Biochemist: The target is acyl carrier protein: MSAMYEKLVDILGNHFAVDRGTITPEATFEDLKMDSLFLVEFLLVIQSEFDVKLEDDAATLTDTIGHVAHLLEDRTKATAQ

The starting antibody Fv, numbered sequentially along each chain, is: VH: QVQLVQSGAEVKKPGSSVKVSCKASGYTLSFSFMHWVRQAPGQGLEWIGYILPQLGKIEYNQKFKDKATITADESTNTAYMELSSLRSEDTAVYYCARLVSYAAYWGQGTLVTVSS VL: DIQMTQSPSTLSASVGDRVTITCSASSSLKSLHWYQQKPGKAPKLLIYTANSFQSGVPARFSGSGSGTEFTLTISSLQPDDFATYYCHQRQSLPFTFGQGTKVEVK

Predicted starting complex, target first:
């Protein structure tokens, strides 16, 4: 598991009260029974936490947690360069 | 630990206004929706609206759009709701709430009584 | 607006009874939440997404349903369960609650 994935698990657990036992890299936000308001909050929190800019549609409820972790790895890597 | 602490009960005359505060602790208000809900005496729950402070995103139930004004002060981690042109029908307990998918955090409620 | 209609509005029951409360939505819902409220207190979340439990909720509470019809069941009513119960949707603006079901002592 990547360091970024583990940070996303911490955000989901701490900020959004998601049961950590249900979170896997293959889980979608829809699998975690998230609603549309969650996605708005989540994108805002991760942009703040990782100091990145994301488009409004950078993630959808059908995306996996692992996919978003990979997206953030790419964005933080590009920013550092 | 998430807590929402509201300002105390208010007794107001018809035609005046009131501003209810909701101070959040245990999380950063800026990144989460804050909802307002009212409950008139002996009645059910009614959703008033929400704010997402960081984006300035505000939505109102149409029923309350000319009655309620929702704001937030991110520097004090506090949300506010102002009720204008108070009438006796506005007498109710007003709650702030943070409603996330897996949890709900409610303030203790603020009784606003409107009487002559 | 998605109207949420609870049945019954008031229910008289004794300790040990099985209690069933229904919530009908005017449009299909992917999720529905159940709240418990006692006099003078804020609502307390019992069940989120129709059938998932909030931490600390007694096992005698269960939720089921999908689409437009949802139920909350208390398998053996306890003294602490006399309260008003609300269903709630956060899928479509304006967000709405059911009118409430008061469970009271028979």
């Amino acid at each position: 598991m990547s360091a970024m994935y583990e940070k996303l698990v911490d955000i989901l657990g701490n900020h959004f009260a998601v049961d950590r036992g249900t979170i896997t890299p293959e889980a979608t936000f829809e699998d975690l029974k998230m609603d549309s308001l969650f996605l708005v909050e989540f994108l805002l929190v991760i942009q703040s936490e990782f100091d990145v800019k994301l488009e409004d549609d950078a993630a959808t409820l059908t995306d996996t947690i692992g996919h978003v972790a990979h997206l953030l790895e790419d964005r933080t890597k590009a920013t550092a360069q | 630990q998430v807590q929402l602490v509201q300002s105390g009960a208010e007794v107001k005359k018809p035609g005046s206004s009131v501003k209810v505060s909701c101070k959040a602790s245990g999380y950063t208000l800026s990144f989460s929706f804050m909802h307002w809900v009212r409950q008139a005496p002996g009645q059910g729950l009614e959703w008033i609206g929400y704010i997402l402070p960081q984006l300035g995103k505000i939505e109102y139930n149409q029923k309350f759009k000319d009655k309620a004004t929702i704001t937030a002060d991110e520097s004090t981690n506090t949300a506010y709701m102002e009720l204008s042109s108070l009438r006796s029908e506005d007498t109710a307990v007003y709650y702030c709430a943070r409603l996330v998918s897996y949890a709900a955090y409610w303030g203790q409620g603020t009784l606003v009584t409107v009487s002559s | 607006d998605i109207q949420m209609t609870q049945s019954p509005s008031t229910l008289s029951a004794s300790v040990g009874d099985r209690v069933t409360i229904t919530c009908s939505a005017s449009s299909s819902l992917k999720s529905l939440h159940w709240y418990q409220q006692k006099p003078g207190k804020a609502p307390k979340l019992l069940i989120y997404t129709a059938n998932s439990f909030q931490s600390g909720v007694p096992a005698r509470f269960s939720g089921s349903g999908s689409g437009t019809e949802f139920t909350l069941t208390i398998s053996s009513l306890q003294p602490d369960d006399f309260a008003t119960y609300y269903c709630h949707q956060r899928q479509s603006l304006p967000f709405t609650f059911g009118q409430g079901t008061k469970v009271e002592v028979k």

How does it sit?

Structural biologist: The structures and binding effects here are all inferred by computation, not observed. I'll mark antibody residues VH or VL; unmarked ones are the target's. VH Phe31, Phe33, Tyr50, Leu52, Gln54 and Leu55 cover a helical face comprising Leu37, Val40, Glu41, Leu44 and Ser48, with VH Ser32 and the VH Phe33 backbone hydrogen-bonding to Glu41. VH Arg98 reaches the His15 backbone, and VH Tyr102 lies against Ala17, Val18 and Leu32. VL Lys30 and Arg90 form salt bridges with Glu30 and Asp35, while VL Phe95 meets Leu37.

Biochemist: Do VH S32N, A103T and Y105F with VL N51D weaken or strengthen binding?

Structural biologist: Neither; predicted binding is steady. VH Asn32 rests against Glu41 without serine's hydrogen bond, and VH positions 103 and 105 lose their faint contact with Ala17. VL Asp51 gains a salt bridge to Lys33, so gains and losses may cancel. We keep the starting design.

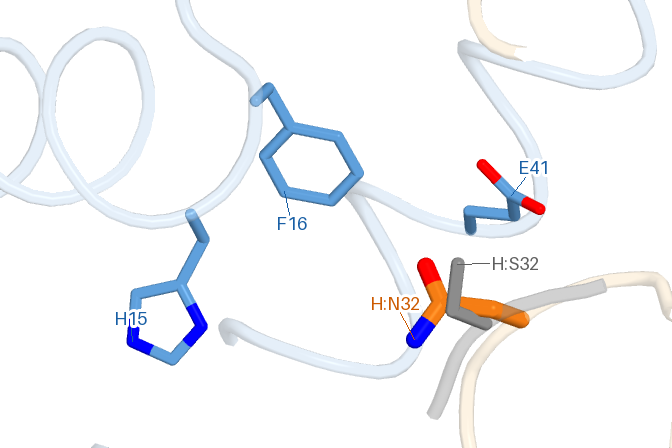
VH S32N near His15, Phe16 and Glu41, with the old side chain gray, the new one orange and target residues blue. Here and below, any dashes link polar atoms that lie close in one sampled model; the text counts only contacts that most of the models share.

Biochemist: How is binding affected by VH F31L, F33L and Y50W with VL N51Y?

Structural biologist: Very negatively, in the prediction. VH Leu33 keeps Leu37 but loses Val40 and Glu41, backbone hydrogen bond included, and VH Leu31 only skims the helix. VH Trp50 still meets Leu37, while VL Tyr51 grazes Lys33. Shrinking both phenylalanines may leave the helix poorly covered.

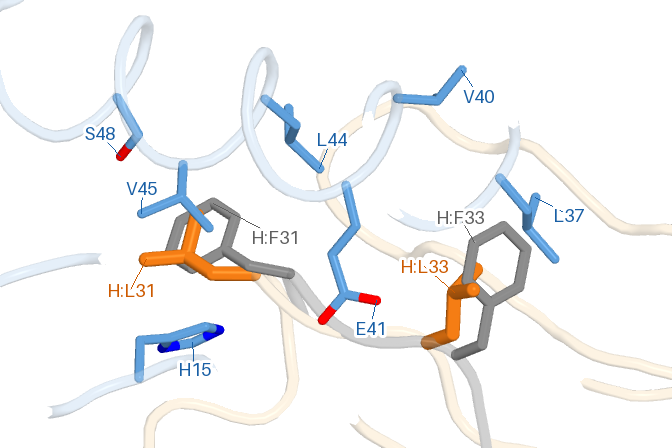
VH F31L and F33L beside Leu37, Val40, Glu41, Leu44 and Ser48.

Biochemist: Does the variant with VH S32N and F33S plus VL R90Y and F95N bind more tightly?

Structural biologist: No; modelled binding is weaker. VH Ser33 adds a hydrogen bond to Glu41 but gives up Val40, and VH Asn32 loses its predecessor's bond. VL Tyr90 cannot keep the Asp35 salt bridge, and VL Asn95 leaves Leu37. The new polar contact apparently cannot repay those losses.

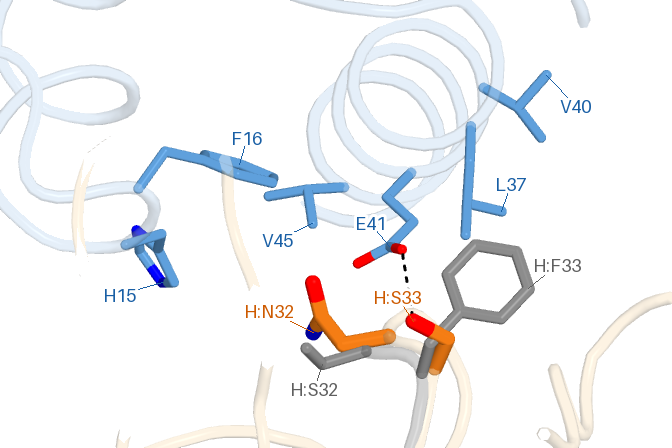
VH F33S and S32N with Phe16, Leu37, Val40 and Glu41.

Biochemist: Do VH S32P, L55R and S101V with VL F95L weaken or strengthen binding?

Structural biologist: They weaken predicted binding greatly, and the pose shifts. VH Val101 gains contact with Lys33 and Phe38, but VH Pro32 loses Glu41, VH Arg55 mostly leaves Leu44, and VL Leu95 misses Leu37. VH Phe31 also comes off the helix. Proline's constrained backbone or a charge beside Leu44 could be responsible.

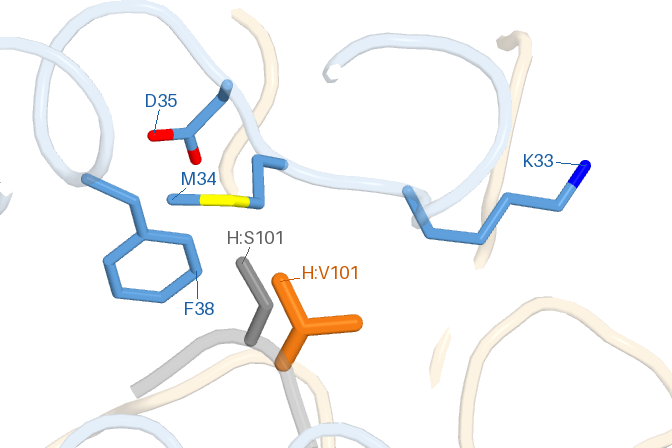
VH S101V among Lys33, Met34, Asp35 and Phe38.

Biochemist: How is binding affected by VH F33M and Y50L?

Structural biologist: It is predicted to fall sharply. VH Met33 retains phenylalanine's contacts, whereas VH Leu50 no longer reaches Leu37. That lost contact may matter, or a flexible methionine may fill the space less well than a flat ring.

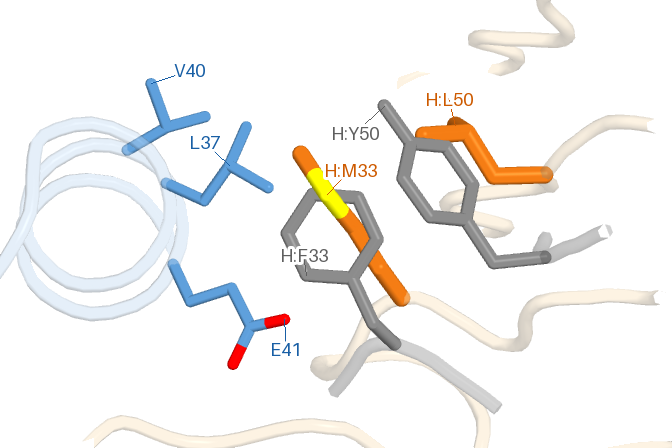
VH F33M and Y50L next to Leu37, Val40 and Glu41.

Biochemist: Does the VH F31L, VL N51D variant bind more tightly?

Structural biologist: Yes, it is predicted to, and it becomes the best design so far. VH Leu31 covers Leu44 and Ser48 as phenylalanine did, VL Asp51 brings a negative charge into light contact with Lys33, and VH Arg98 gains a hydrogen bond to His15. Charge complementarity may help, but neither substitution is isolated.

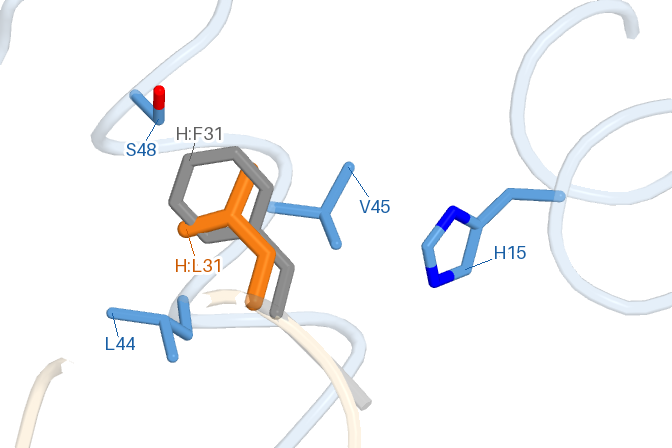
VH F31L alongside Leu44, Val45 and Ser48.

Biochemist: From there, do VH L52I, L99V, V100F and Y102T weaken or strengthen binding?

Structural biologist: Neither, by the prediction, so they are left behind. VH Ile52 keeps Leu44, VH Val99 loses a marginal Phe38 contact, and VH Phe100 extends to Glu41. VH Thr102 trades Ala17, Val18 and Leu32 for Phe38 and a hydrogen bond to the Phe16 backbone. It looks like an even exchange.

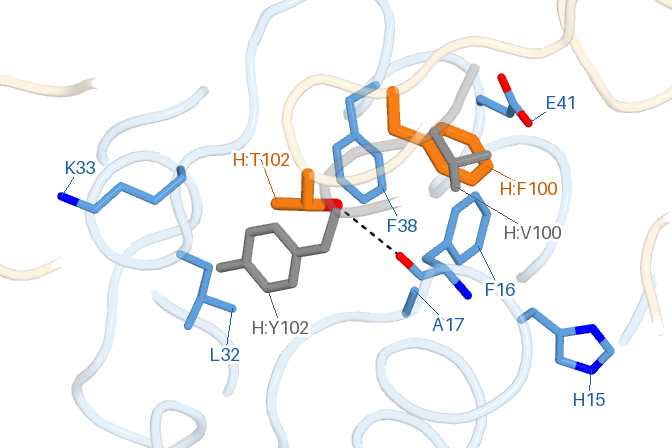
VH Y102T and V100F near Phe16, Ala17, Leu32, Phe38 and Glu41.

Biochemist: How is binding affected by VH F33M and L52I?

Structural biologist: Very negatively, as modelled. VH Met33 holds Leu37 but loses Glu41, while VH Ile52 and Leu31 loosen from Leu44. Since VH L52I was just tolerated in other company and VH F33M has accompanied a large drop before, I suspect the missing ring.

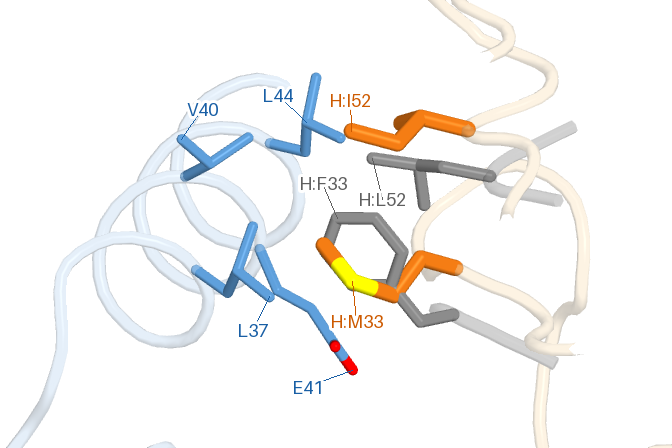
VH F33M and L52I facing Leu37, Val40, Glu41 and Leu44.

Biochemist: Does the variant with VH L31K, S32G and L52M plus VL S52G bind more tightly than the best design so far?

Structural biologist: No; expected binding is far weaker. VH Lys31 hydrogen-bonds to Ser48 but abandons Leu44, and VH Gly32 loses the bond to Glu41. VH Met52 keeps Leu44, and VL Gly52 gives up only a faint Lys33 contact. A charge by this nonpolar patch and a floppier loop are both plausible costs.

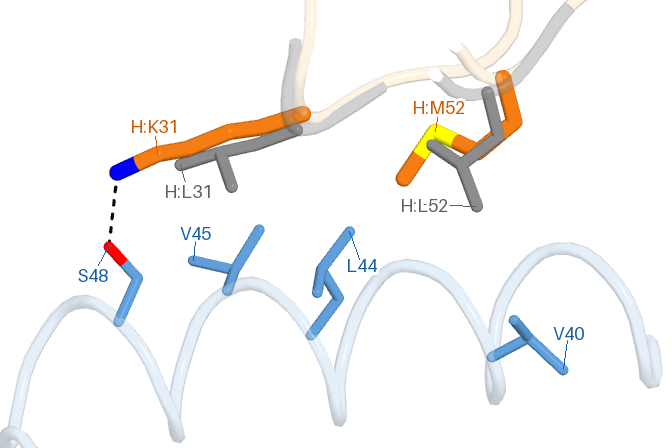
VH L31K and L52M around Val40, Leu44, Val45 and Ser48.

Biochemist: Do VH S32R and VL R90I weaken or strengthen binding?

Structural biologist: Neither; computed binding holds level. VH Arg32 forms a salt bridge with Glu41, hydrogen-bonds to the His15 backbone and lies against Phe16. But VH Leu31 loses Leu44 and Ser48, perhaps offsetting that, and VL position 90 moves from Phe38 to Asp35. Neither substitution is kept.

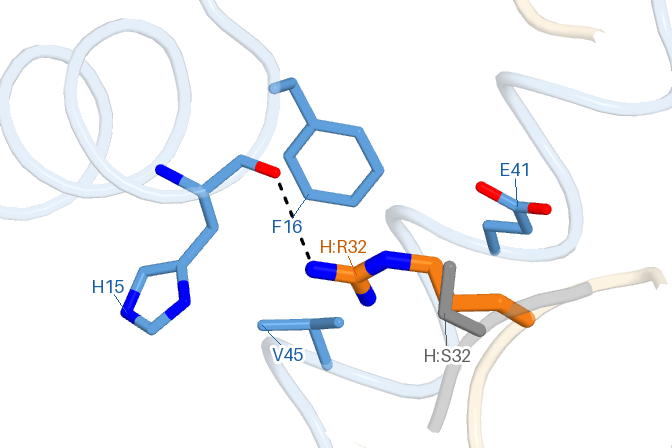
VH S32R with His15, Phe16, Glu41 and Val45.

Biochemist: How is binding affected by VH Y102F?

Structural biologist: Positively, in the prediction, making this the best design so far. The ring stays against Ala17 and Val18. The hydrogen bond to the Leu32 backbone goes, and a backbone-to-backbone one forms with Phe16. With only a hydroxyl removed, I infer that a nonpolar ring settles better here.

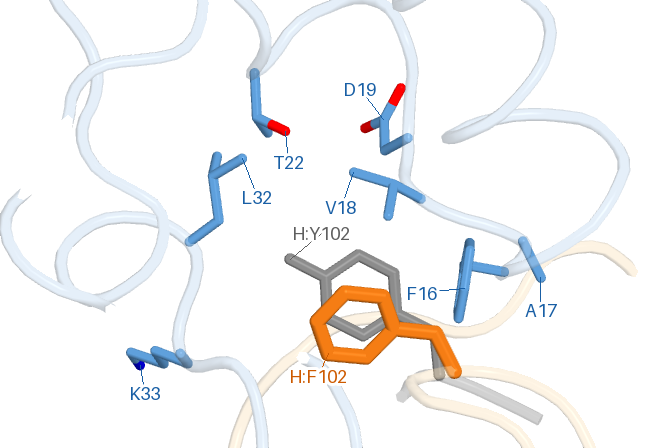
VH Y102F near Phe16, Ala17, Val18 and Leu32.

Biochemist: Does the variant adding VH S32F, V100S and S101N with VL S31Y bind more tightly?

Structural biologist: Yes, modelled binding is tighter, and we carry the whole set forward. VH Phe32 exchanges a hydrogen bond for broad contact with Phe16, Glu41 and Val45, while VH Ser100 recedes from Phe16. VH Asn101 hydrogen-bonds to Asp35 and meets Phe38, and VL Tyr31 newly covers Lys33 and Asp35. The added coverage probably outweighs losing VH Tyr50's Leu37 contact and VH Phe102's backbone bond, though no single substitution can take credit.

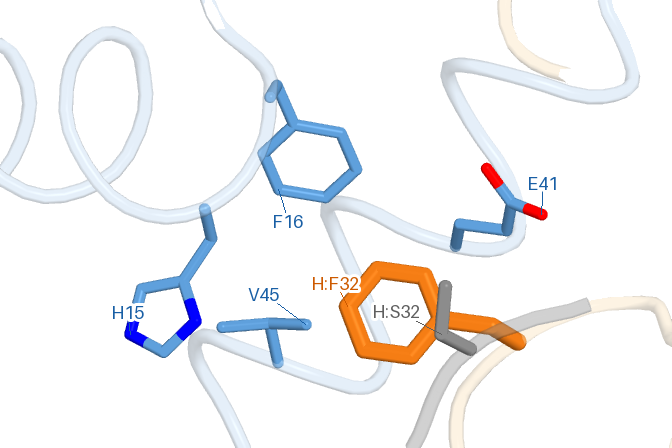
VH S32F beside His15, Phe16, Glu41 and Val45.

Biochemist: Does VL Y31H weaken or strengthen binding?

Structural biologist: Neither; it is predicted to be steady. The smaller ring keeps Lys33 and lets go of Asp35, suggesting that the latter contact adds little. VL Tyr31 stays.

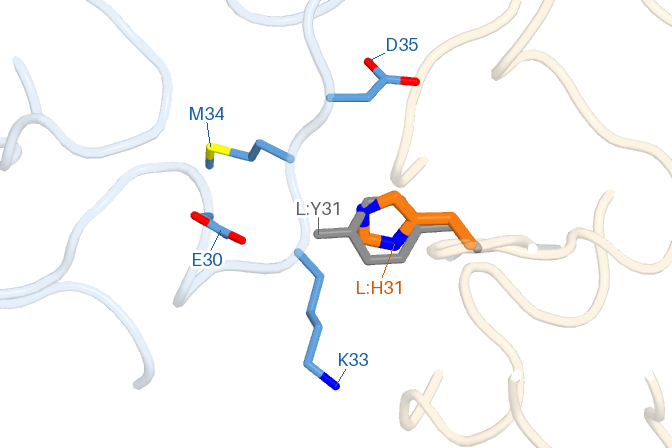
VL Y31H near Glu30, Lys33, Met34 and Asp35.

Biochemist: How is binding affected by VH L31I and R98L?

Structural biologist: The prediction drops steeply. VH Ile31 keeps Leu44 and Val45 but loses Ser48, and VH Leu98 cannot hydrogen-bond to the His15 backbone. VH Gln54 also leaves Leu44. Earlier variants lost the His15 backbone bond and held steady, but there the arginine paired with Glu41, so removing it altogether may be the cost.

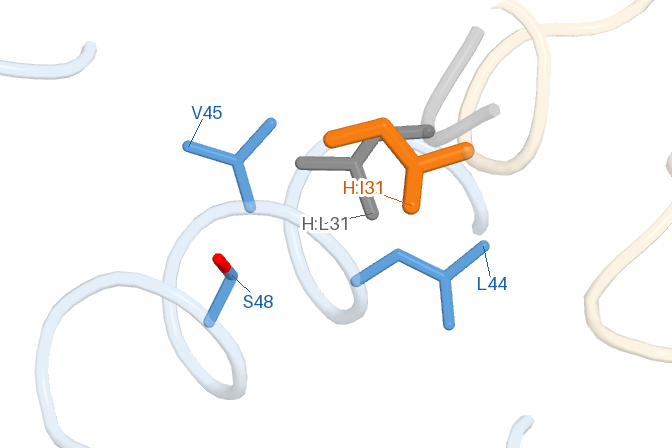
VH L31I against Leu44, Val45 and Ser48.

Biochemist: Does the variant with VH A103S plus VL S52Q, F53L and R90Y bind more tightly?

Structural biologist: No, predicted binding is essentially unchanged, and we don't adopt it. VH Ser103 and VL Gln52 only graze the target, and VL position 53 stays clear. VL Tyr90 keeps Leu37 without the Asp35 salt bridge, which may be dispensable or offset by new Lys33 contacts from VH Asn101 and Phe102.

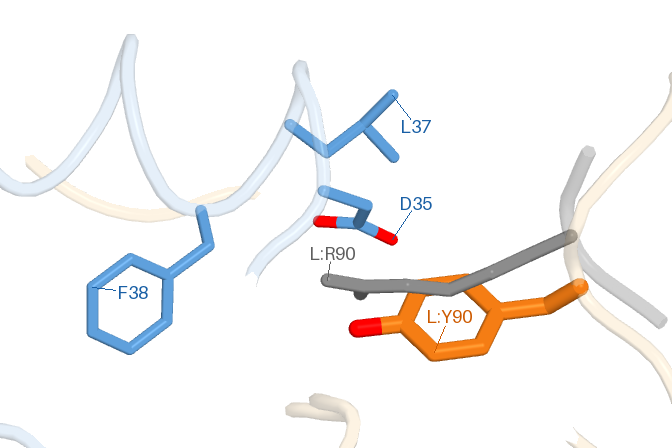
VL R90Y with Asp35, Leu37 and Phe38.

Biochemist: Do VH L31S and S100L weaken or strengthen binding?

Structural biologist: Neither, as computed, so both are set aside. VH Ser31 keeps Leu44 but loses Val45 and Ser48, while VH Leu100 settles against Phe16. One may compensate for the other, or VH position 31 may simply not need bulk.

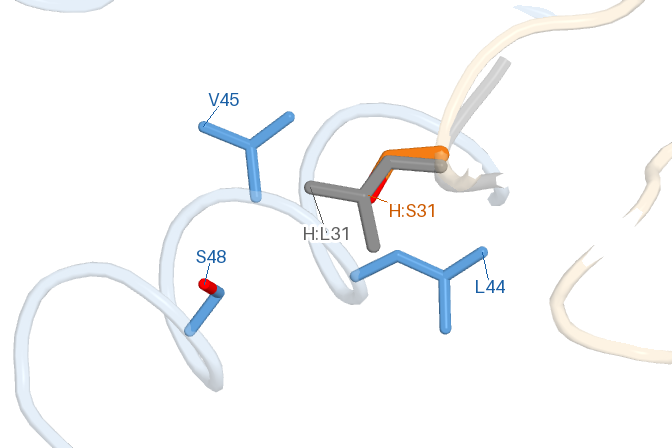
VH L31S beside Leu44, Val45 and Ser48.

Biochemist: How is binding affected by VH N101R and VL Y48N?

Structural biologist: It isn't, really, in the model. VH Arg101 trades the Asp35 hydrogen bond and Phe38 contact for a bond to the Lys33 backbone, perhaps replacing the one lost with framework residue VL Tyr48. VL Arg90 also releases Asp35 and Leu37. The best design so far stands.

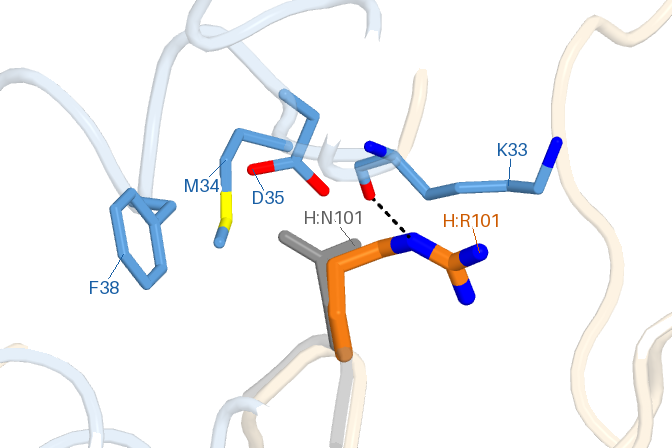
VH N101R among Lys33, Met34, Asp35 and Phe38.

Biochemist: Which design is best overall?

Structural biologist: The one carrying VH F31L, S32F, V100S, S101N and Y102F with VL S31Y and N51D. It is predicted to bind far better than the start, with a confidently modelled interface.

Its sequence is: VH: QVQLVQSGAEVKKPGSSVKVSCKASGYTLSLFFMHWVRQAPGQGLEWIGYILPQLGKIEYNQKFKDKATITADESTNTAYMELSSLRSEDTAVYYCARLSNFAAYWGQGTLVTVSS VL: DIQMTQSPSTLSASVGDRVTITCSASSSLKYLHWYQQKPGKAPKLLIYTADSFQSGVPARFSGSGSGTEFTLTISSLQPDDFATYYCHQRQSLPFTFGQGTKVEVK

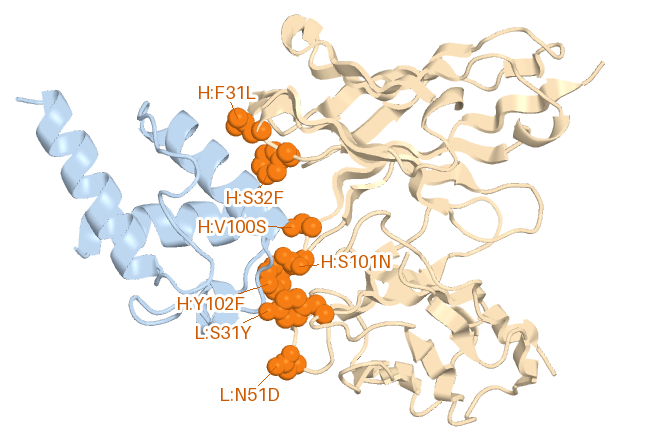
The whole final complex, with the target pale blue, the binder pale orange and side chains that differ from the start as orange spheres.

Biochemist: What does this target want from a binder?

Structural biologist: The predictions favor nonpolar cover over the helix from Leu37 to Ser48. That means VH Phe33 against Leu37, Val40 and Glu41, leucines at VH positions 31, 52 and 55 around Leu44, and VL Phe95 on Leu37. VH Phe32 bridges to Phe16, and phenylalanine is preferred to tyrosine at VH position 102, by Ala17 and Val18. Polar partners complete the site: VH Arg98 for His15, VH Asn101 and VL Arg90 for Asp35, VL Asp51 for Lys33 and VL Lys30 for Glu30. The contacts around Asp35 seem fairly exchangeable.

The predictions disfavor replacing VH Phe33, Tyr50 or Arg98 or VL Phe95, putting positive charges beside Leu44, and using proline or glycine at VH position 32. Those warnings all come from combined substitutions, with the most repeated evidence behind keeping VH Phe33.